The target was a class I SAM-dependent methyltransferase from Oceanospirillales.

Target sequence: MKENYRNQLVSRLPHHSVGVEVGVHKGEFSEFLLNSLRPKQLHLIDPWRYEPSAQYDQSWYGGMAEGQAELDERFESVQAKFQKEMAAEIVVIHRMDSASALESFENESLDWVYIDGNHLYEFVLKDLNASLDKVKKGGIISGDDYQPGGWWDGGVIKAVDEFCEKFSLRKEIIGNQFLIYL

Starting minibinder sequence: NKLLGKLIRKIFKEIFNFEKIELRKNGGLRVKKDGMTVTYYSIKDFLKYMLNVQIRKEKIKDKKEKKELRKEFLENLDEATEIVKKYIKEKNQ

Co-folded model of the target and the binder:
């Protein structure tokens, strides 16, 4: 079911574009994006980190270090999956928190962003705000889990609705997927 | 620590073989190895990751030994970071 809504979302995105995926995990959606859109460049942003970045030092050598090793291996598997696309400079990986990575792009350099990182309200809102000036006018800020429930208790809905109201932006909802038109 | 010294030397051997290494204005580290470009949050974050890679390659499994290696590595992290900064400056002149 998510695949159907994601297919519809991706059909709204431009081909041969510069895009960003926030929240890569194992790279399965990343592969779908590459095949469907044939982007000029796809930026993959995921810290692959067991703890929030502010606490990384303390958890890195403490009792949580083994959980971090699994995430390191996941990162390495994503690199291997996209080795050819990375060598062609179509794929660039940013192993860092999403807001910091988004803020590092030049203004109006992106055609679209897909937000699927931390679903808590404050993190979704950070990613939305960090994307605002980086996506071109006429571009798209999009993402996952526009739905109630879970431990984030509607944080995506709240963040997206407040952001769109604050900046007077039109949104489209496709199942649990959102698109914000700039 | 003799083992830590070995791991640190292996980390720097890897770094010195990167195709590109660049410190960005925001402090992020961009590296290119085997045609693949990755941007890391900082030199320090990258070095921590590289230690974990070397621990795995050396097949060090004992949890207490790994914890001590990581703890001692943190004590050397500032010095290692400065070595990487100097290398980047020299390589990109």
């Amino acid at each position: 079911m998510k695949e159907n809504y994601r297919n519809q979302l991706v059909s709204r995105l431009p081909h041969h574009s510069v895009g960003v995926e926030v929240g890569v995990h194992k790279g399965e959606f990343s592969e779908f994006l590459l095949n469907s859109l044939r982007p000029k460049q796809l930026h993959l942003i995921d810290p692959w980190r067991y703890e929030p970045s502010a606490q990384y030092d303390q958890s890195w050598y403490g009792g949580m270090a083994e959980g971090q090793a699994e995430l390191d291996e996941r990162f390495e598997s994503v690199q291997a999956k996209f080795q050819k696309e990375m060598a062609a400079e179509i794929v660039v990986i940013h192993r860092m928190d999403s807001a910091s990575a988004l803020e590092s792009f030049e203004n109006e350099s992106l055609d679209w962003v897909y937000i699927d990182g931390n679903h808590l309200y404050e993190f979704v809102l950070k990613d939305l705000n960090a994307s605002l000036d980086k996506v071109k006018k006429g571009g798209i800020i999009s993402g996952d889990d526009y739905q109630p429930g879970g431990w984030w208790d509607g944080g995506v809905i709240k963040a997206v609705d407040e952001f769109c109201e604050k900046f007077s932006l039109r949104k489209e909802i496709i199942g649990n997927q959102f698109l914000i038109y700039l | 620590n003799k083992l830590l010294g070995k791991l640190i030397r292996k980390i720097f051997k890897e770094i010195f073989n990167f195709e590109k290494i660049e410190l960005r204005k925001n402090g992020g580290l961009r590296v290119k190895k085997d045609g693949m470009t990755v941007t890391y949050y900082s030199i320090k974050d990258f070095l921590k990751y590289m230690l974990n890679v070397q621990i795995r390659k050396e097949k060090i499994k004992d949890k207490k030994e790994k914890k001590e290696l990581r703890k001692e590595f943190l004590e050397n992290l500032d010095e290692a970071t400065e070595i990487v900064k100097k290398y980047i400056k020299e390589k990109n002149q």

All structures and effects on binding below were computed from a model's assessment of the interface, and none was measured.

## Round 1: V38Y, R70H, L74Y

In the starting binder, the first reference, Val38 on strand 3 rested against target Phe75 and Ile93, while Arg70 and Leu74 on helix 3 lay against target Trp60 and Tyr61. Introducing V38Y, R70H and L74Y sharply lowered predicted affinity, and the set was dropped.

Tyr38 traded Ile93 for target Gln79 and Met86, His70 only grazed Tyr61, and Tyr74 kept just Trp60. Poorer packing at either patch may have been responsible.

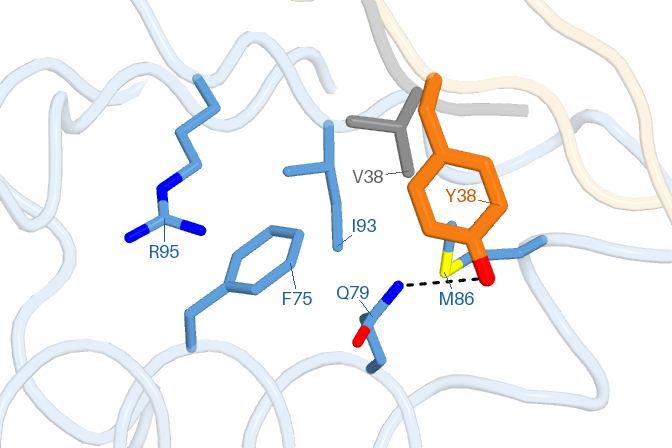
V38Y near target Phe75, Gln79, Met86 and Ile93, with the old side chain gray, the new one orange and target residues blue. The close-ups each come from a single predicted structure, whose polar contacts are dashed; a bond that most other predictions lack is treated as absent in the text.

## Round 2: K66I

Binder Lys66 on helix 3 formed a salt bridge with target Glu66. Once K66I was made, the binder was expected to grip about as tightly as the reference, which stayed in place. Ile66 made no lasting contact, suggesting that the bridge contributed little.

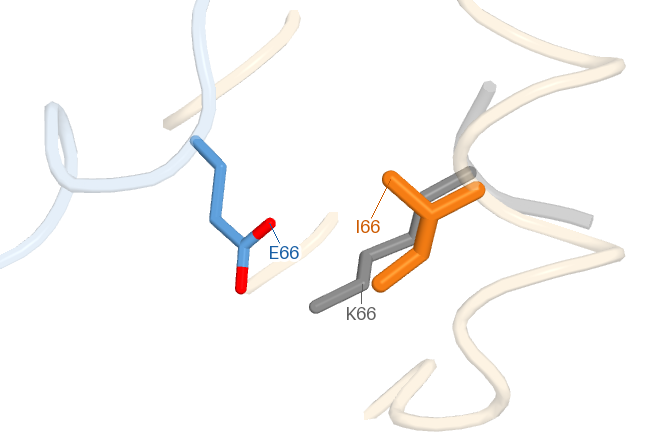
K66I beside target Glu66.

## Round 3: M36Y, V38I, K48W

On binder strand 3, Met36 touched target Gln79, Gln83 and Met86, and Val38 touched Phe75 and Ile93. Binder Lys48 on helix 2 met target Tyr56, Trp60 and Asp57. By the model's reckoning, the M36Y, V38I, K48W variant was a far weaker binder, and it was discarded.

Tyr36 hydrogen-bonded to Gln83, Ile38 additionally reached Gln79 and Met86, and Trp48 lost the salt bridge to Asp57. Two enlarged neighbours may have crowded the strand, though no mutation was isolated.

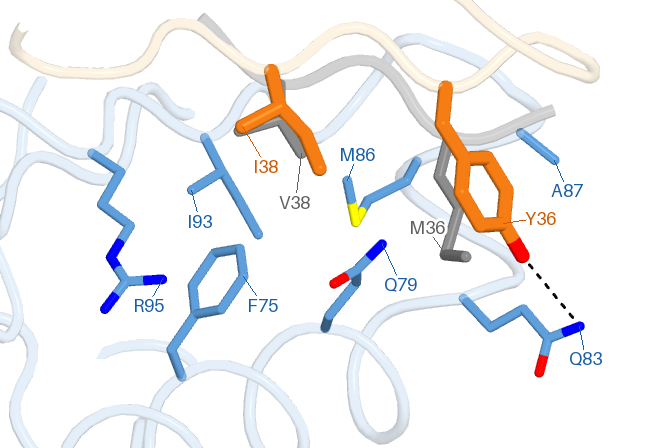
V38I and M36Y near target Phe75, Gln79, Gln83, Met86 and Ile93.

## Round 4: Y40F, V53P, L74S

Binder Tyr40 on strand 3 lay against target Phe75 and Arg95, Val53 on helix 2 grazed target Glu76, and Leu74 touched target Trp60 and Tyr61. Introducing Y40F, V53P and L74S greatly reduced computed affinity, so the reference stood.

The variant could not be placed reliably on the target. Proline lacks the backbone NH that helices use for hydrogen bonding, so a disrupted helix 2 was one possible cause.

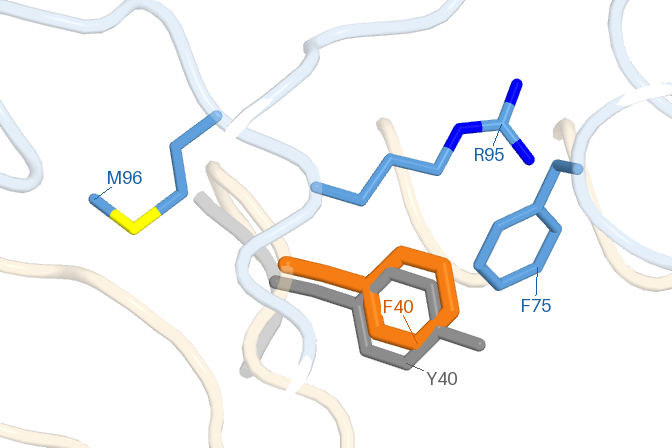
Y40F near target Phe75, Arg95 and Met96.

## Round 5: L74I

Binder Leu74 sat against target Trp60 and Tyr61. With L74I made, the modelled grip was about as tight as the reference's, and the mutation was not kept.

Ile74 held only Trp60, while binder Lys67 picked up Tyr61. The patch apparently tolerated a differently branched hydrophobic side chain.

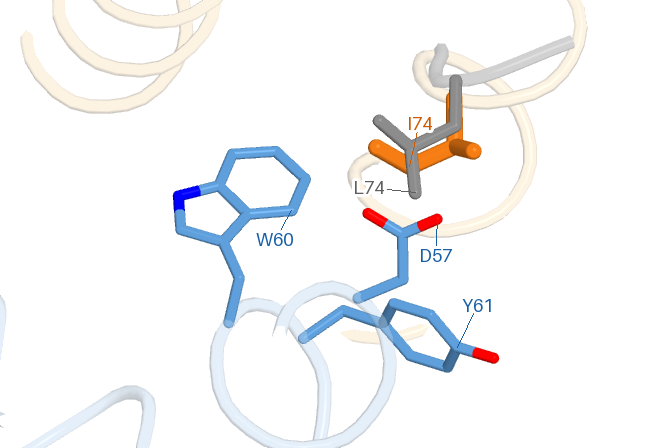
L74I near target Asp57, Trp60 and Tyr61.

## Round 6: F73K

Binder Phe73 on helix 3 only brushed target Trp60. The model judged the F73K variant a stronger binder, and it became the reference.

Lys73 had no persistent target partner. Elsewhere, binder Thr39 gained a hydrogen bond to target His94, while binder Lys48 lost target Tyr56 and Asp57. These contacts did not clearly explain the gain, although lysine may have suited the position better than a little-used aromatic ring.

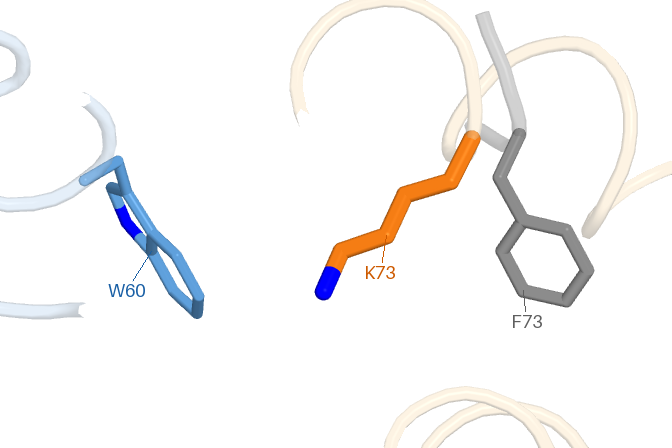
F73K beside target Trp60.

## Round 7: V38F

Binder Val38 still nestled against target Phe75 and Ile93. Introducing V38F lowered predicted affinity steeply, and valine was retained.

Phe38 kept both partners and added target Gln79 and Met86, while binder Tyr41 lost target Ser100. The ring probably took more room than the paired strands allowed, consistent with the losses in variants carrying tyrosine or isoleucine here.

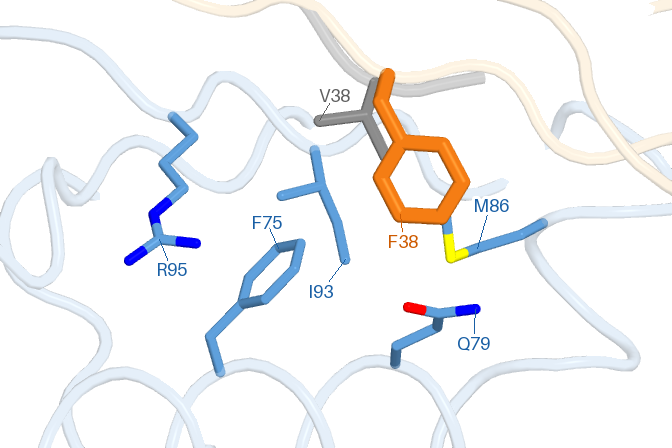
V38F among target Phe75, Gln79, Met86 and Ile93.

## Round 8: K32Y, Y49E, R70H

Binder Lys32 on strand 2 formed a salt bridge with target Glu89. Binder Tyr49 on helix 2 lay among target Asp72, Phe75, Glu76 and Arg95, and binder Arg70 touched target Ala65. Once K32Y, Y49E and R70H were made, the expected grip was far looser, and all were dropped.

No dependable bound arrangement emerged. Replacing a well-packed ring with a negative charge near Asp72 and Glu76 plausibly hurt, as might losing the salt bridge.

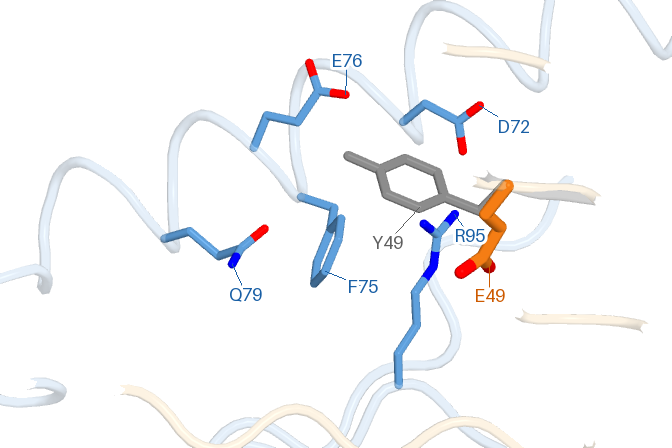
Y49E, with the variant laid onto the earlier design's pose, near target Asp72, Phe75, Glu76 and Arg95.

## Round 9: E14Q, T39I, A80L

Binder Thr39 on strand 3 paired its backbone with target Ile93 and Arg95 and hydrogen-bonded to His94. Binder Glu14 on helix 1 and Ala80 on helix 3 had no regular target contact. By the model's reckoning, the E14Q, T39I, A80L variant bound more strongly, and it became the reference.

Ile39 preserved the pairing and packed against target Val92 and His94, while Gln14 and Leu80 stayed out of contact. Binder Asn26 gained a hydrogen bond to the backbone of target Ser104. Isoleucine suits strands and may have added useful hydrophobic packing, but the other mutations could have helped through the fold.

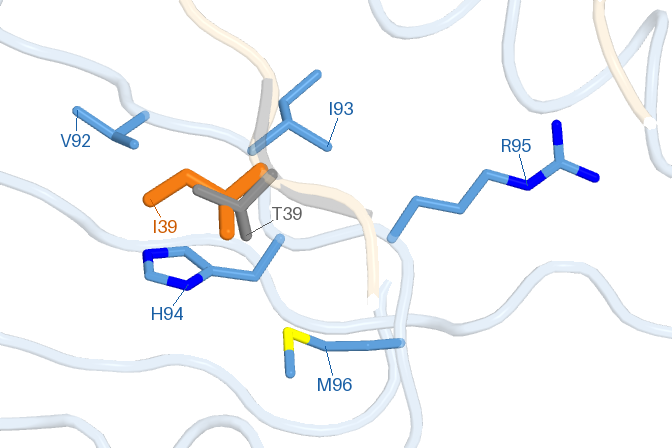
T39I near target Val92, Ile93, His94 and Arg95.

## Round 10: Y40F

Binder Tyr40 leaned on target Phe75 and Arg95. Introducing Y40F alone left predicted affinity about the same, and the reference was unchanged.

Phe40 retained only Arg95. The hydroxyl seemed dispensable, which pointed toward V53P or L74S in round 4, albeit on a different background.

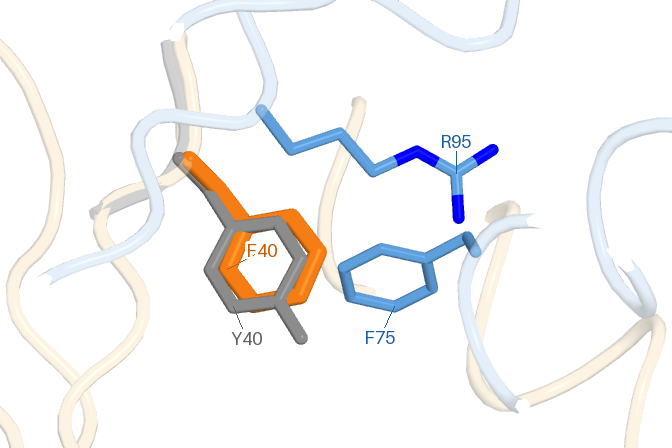
Y40F beside target Phe75 and Arg95.

## Round 11: M36Y

Binder Met36 rested on target Gln83 and Met86. After M36Y, the binder was predicted to grip more loosely than the reference, so methionine stayed.

Tyr36 kept both partners, hydrogen-bonded to Gln83 and reached target Ala87. The added contacts did not explain the loss; perhaps a flexible chain fitted better than a rigid ring.

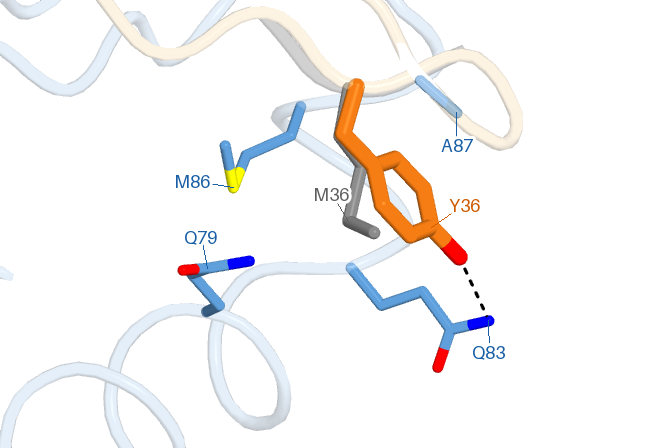
M36Y near target Gln83, Met86 and Ala87.

## Round 12: G28Q, I39W, Y41K

Binder Gly28 on strand 2 lacked a stable contact, Ile39 touched target Val92 and His94, and binder loop residue Tyr41 met target Arg95, Met96 and Ser100. The model rated the G28Q, I39W, Y41K variant about as good a binder as the reference, and it was not adopted.

Gln28 reached Met96 and Ser100, and Lys41 formed a salt bridge with target Asp97. Trp39 kept the backbone pairing but lost Val92, and binder Asn26 released target Ser104. Gains and losses may have cancelled.

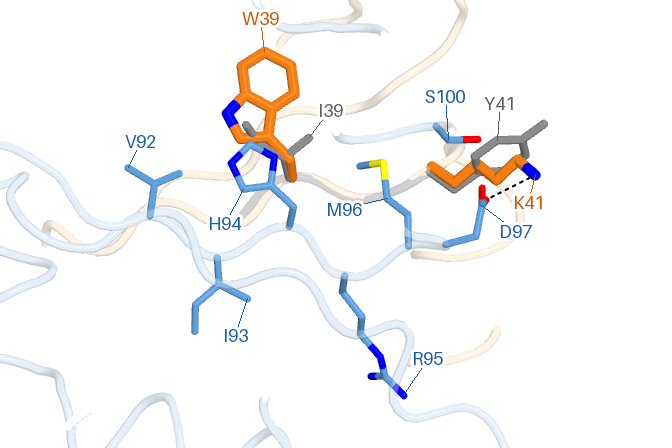
I39W and Y41K near target Val92, His94, Met96 and Asp97.

## Round 13: K10L, G28Q, I39W

Binder Lys10 on helix 1 and Gly28 had no settled partners, while Ile39 lay on target Val92 and His94. Introducing K10L, G28Q and I39W roughly preserved computed affinity, and the reference held.

Leu10 stayed out of contact, and Gln28 and Trp39 repeated their round 12 interactions. Position 39 seemed to accept bulk with its backbone pairing intact.

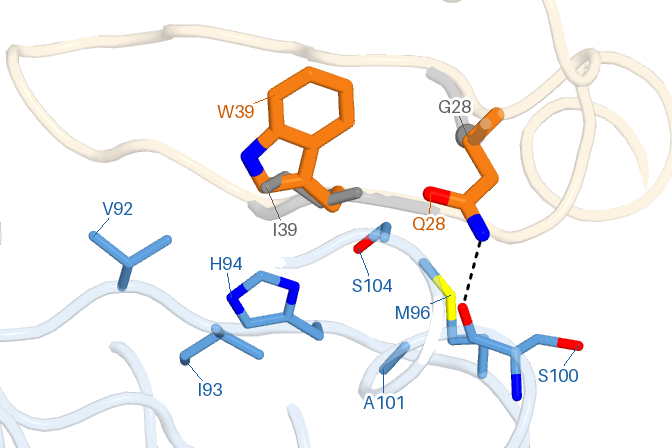
I39W and G28Q near target Val92, His94, Met96 and Ser100.

## Round 14: R24F, D45Q, R70Y

Binder Arg24 on strand 1 hydrogen-bonded to target Ser104, Asp45 on helix 2 formed a salt bridge with target Arg49, and Arg70 skimmed target Ala65. Once R24F, D45Q and R70Y were made, the modelled grip loosened, and the set was rejected.

Phe24 and binder Asn26 both lost Ser104, and Gln45 exchanged the bridge for a hydrogen bond to the backbone of target Arg95. These losses probably outweighed Tyr70's new packing against target Tyr61 and Ala65.

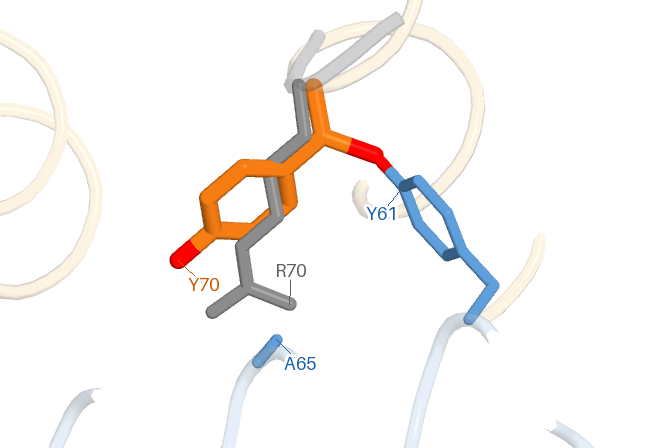
R70Y beside target Tyr61 and Ala65.

## Round 15: N26S, Y41K, K59G

In the binder's loops, Asn26 hydrogen-bonded to target Ser104, Tyr41 touched target Arg95, Met96 and Ser100, and Lys59 had no consistent partner. By the model's reckoning, the N26S, Y41K, K59G variant about matched the reference, and it was not carried forward.

Ser26 touched Ser104 without the hydrogen bond, Lys41 traded Ser100 for a salt bridge with target Asp97, and Gly59 remained unengaged. This edge appeared to accept alternative polar contacts.

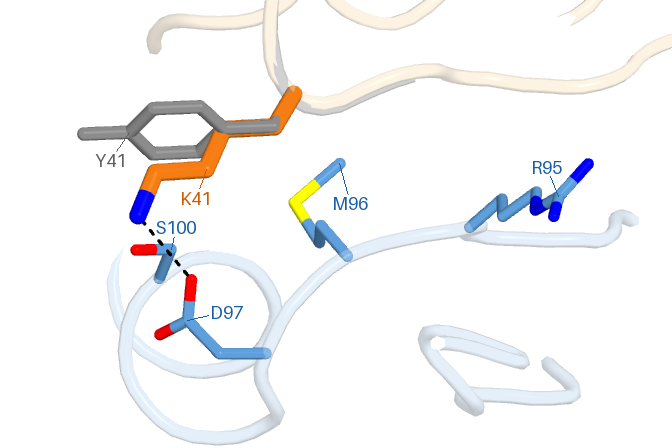
Y41K near target Arg95, Met96, Asp97 and Ser100.

## The resulting design

The best design was the round 9 reference, carrying E14Q, T39I, F73K and A80L. It was predicted to bind far better than the start, with a confidently modelled interface.

Final sequence: NKLLGKLIRKIFKQIFNFEKIELRKNGGLRVKKDGMTVIYYSIKDFLKYMLNVQIRKEKIKDKKEKKELRKEKLENLDELTEIVKKYIKEKNQ

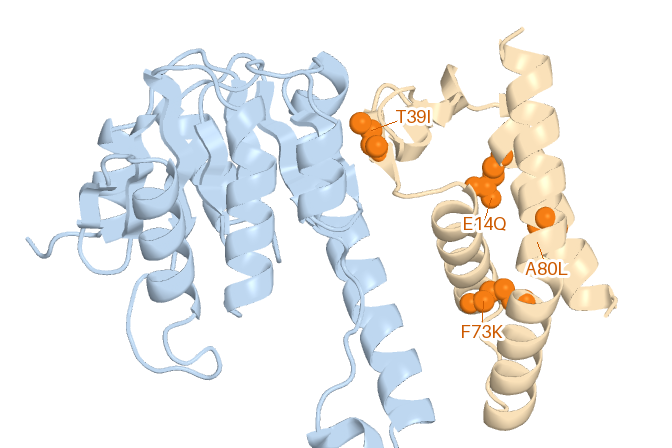
The whole final complex, with the target pale blue, the binder pale orange and side chains differing from the start as orange spheres.

## What this target wants

The predictions favored binder strand 3 pairing with target Ile93 and Arg95 through the backbones of Thr37, residue 39 and the adjoining Tyr41. Along that strand they favored flexible Met36, small Val38 against target Phe75 and Ile93, and an aromatic ring at 40. Isoleucine at 39 belonged to an improved set, and away from the strand, lysine was preferred over phenylalanine at 73.

The favored binder also kept Tyr49 against the target helix around Phe75, and Arg24 and Asn26 on target Ser104. Its Lys32, Asp45 and Arg56 paired with target Glu89, Arg49 and Glu76, respectively, though none of these contacts was tested alone.

The clearest things to avoid were aromatic rings at binder positions 36 and 38, which added contacts yet lowered predicted affinity. Combined mutations also argued, less directly, against proline in helix 2, an acid at 49, and removing the polar contacts at 24, 32 and 45.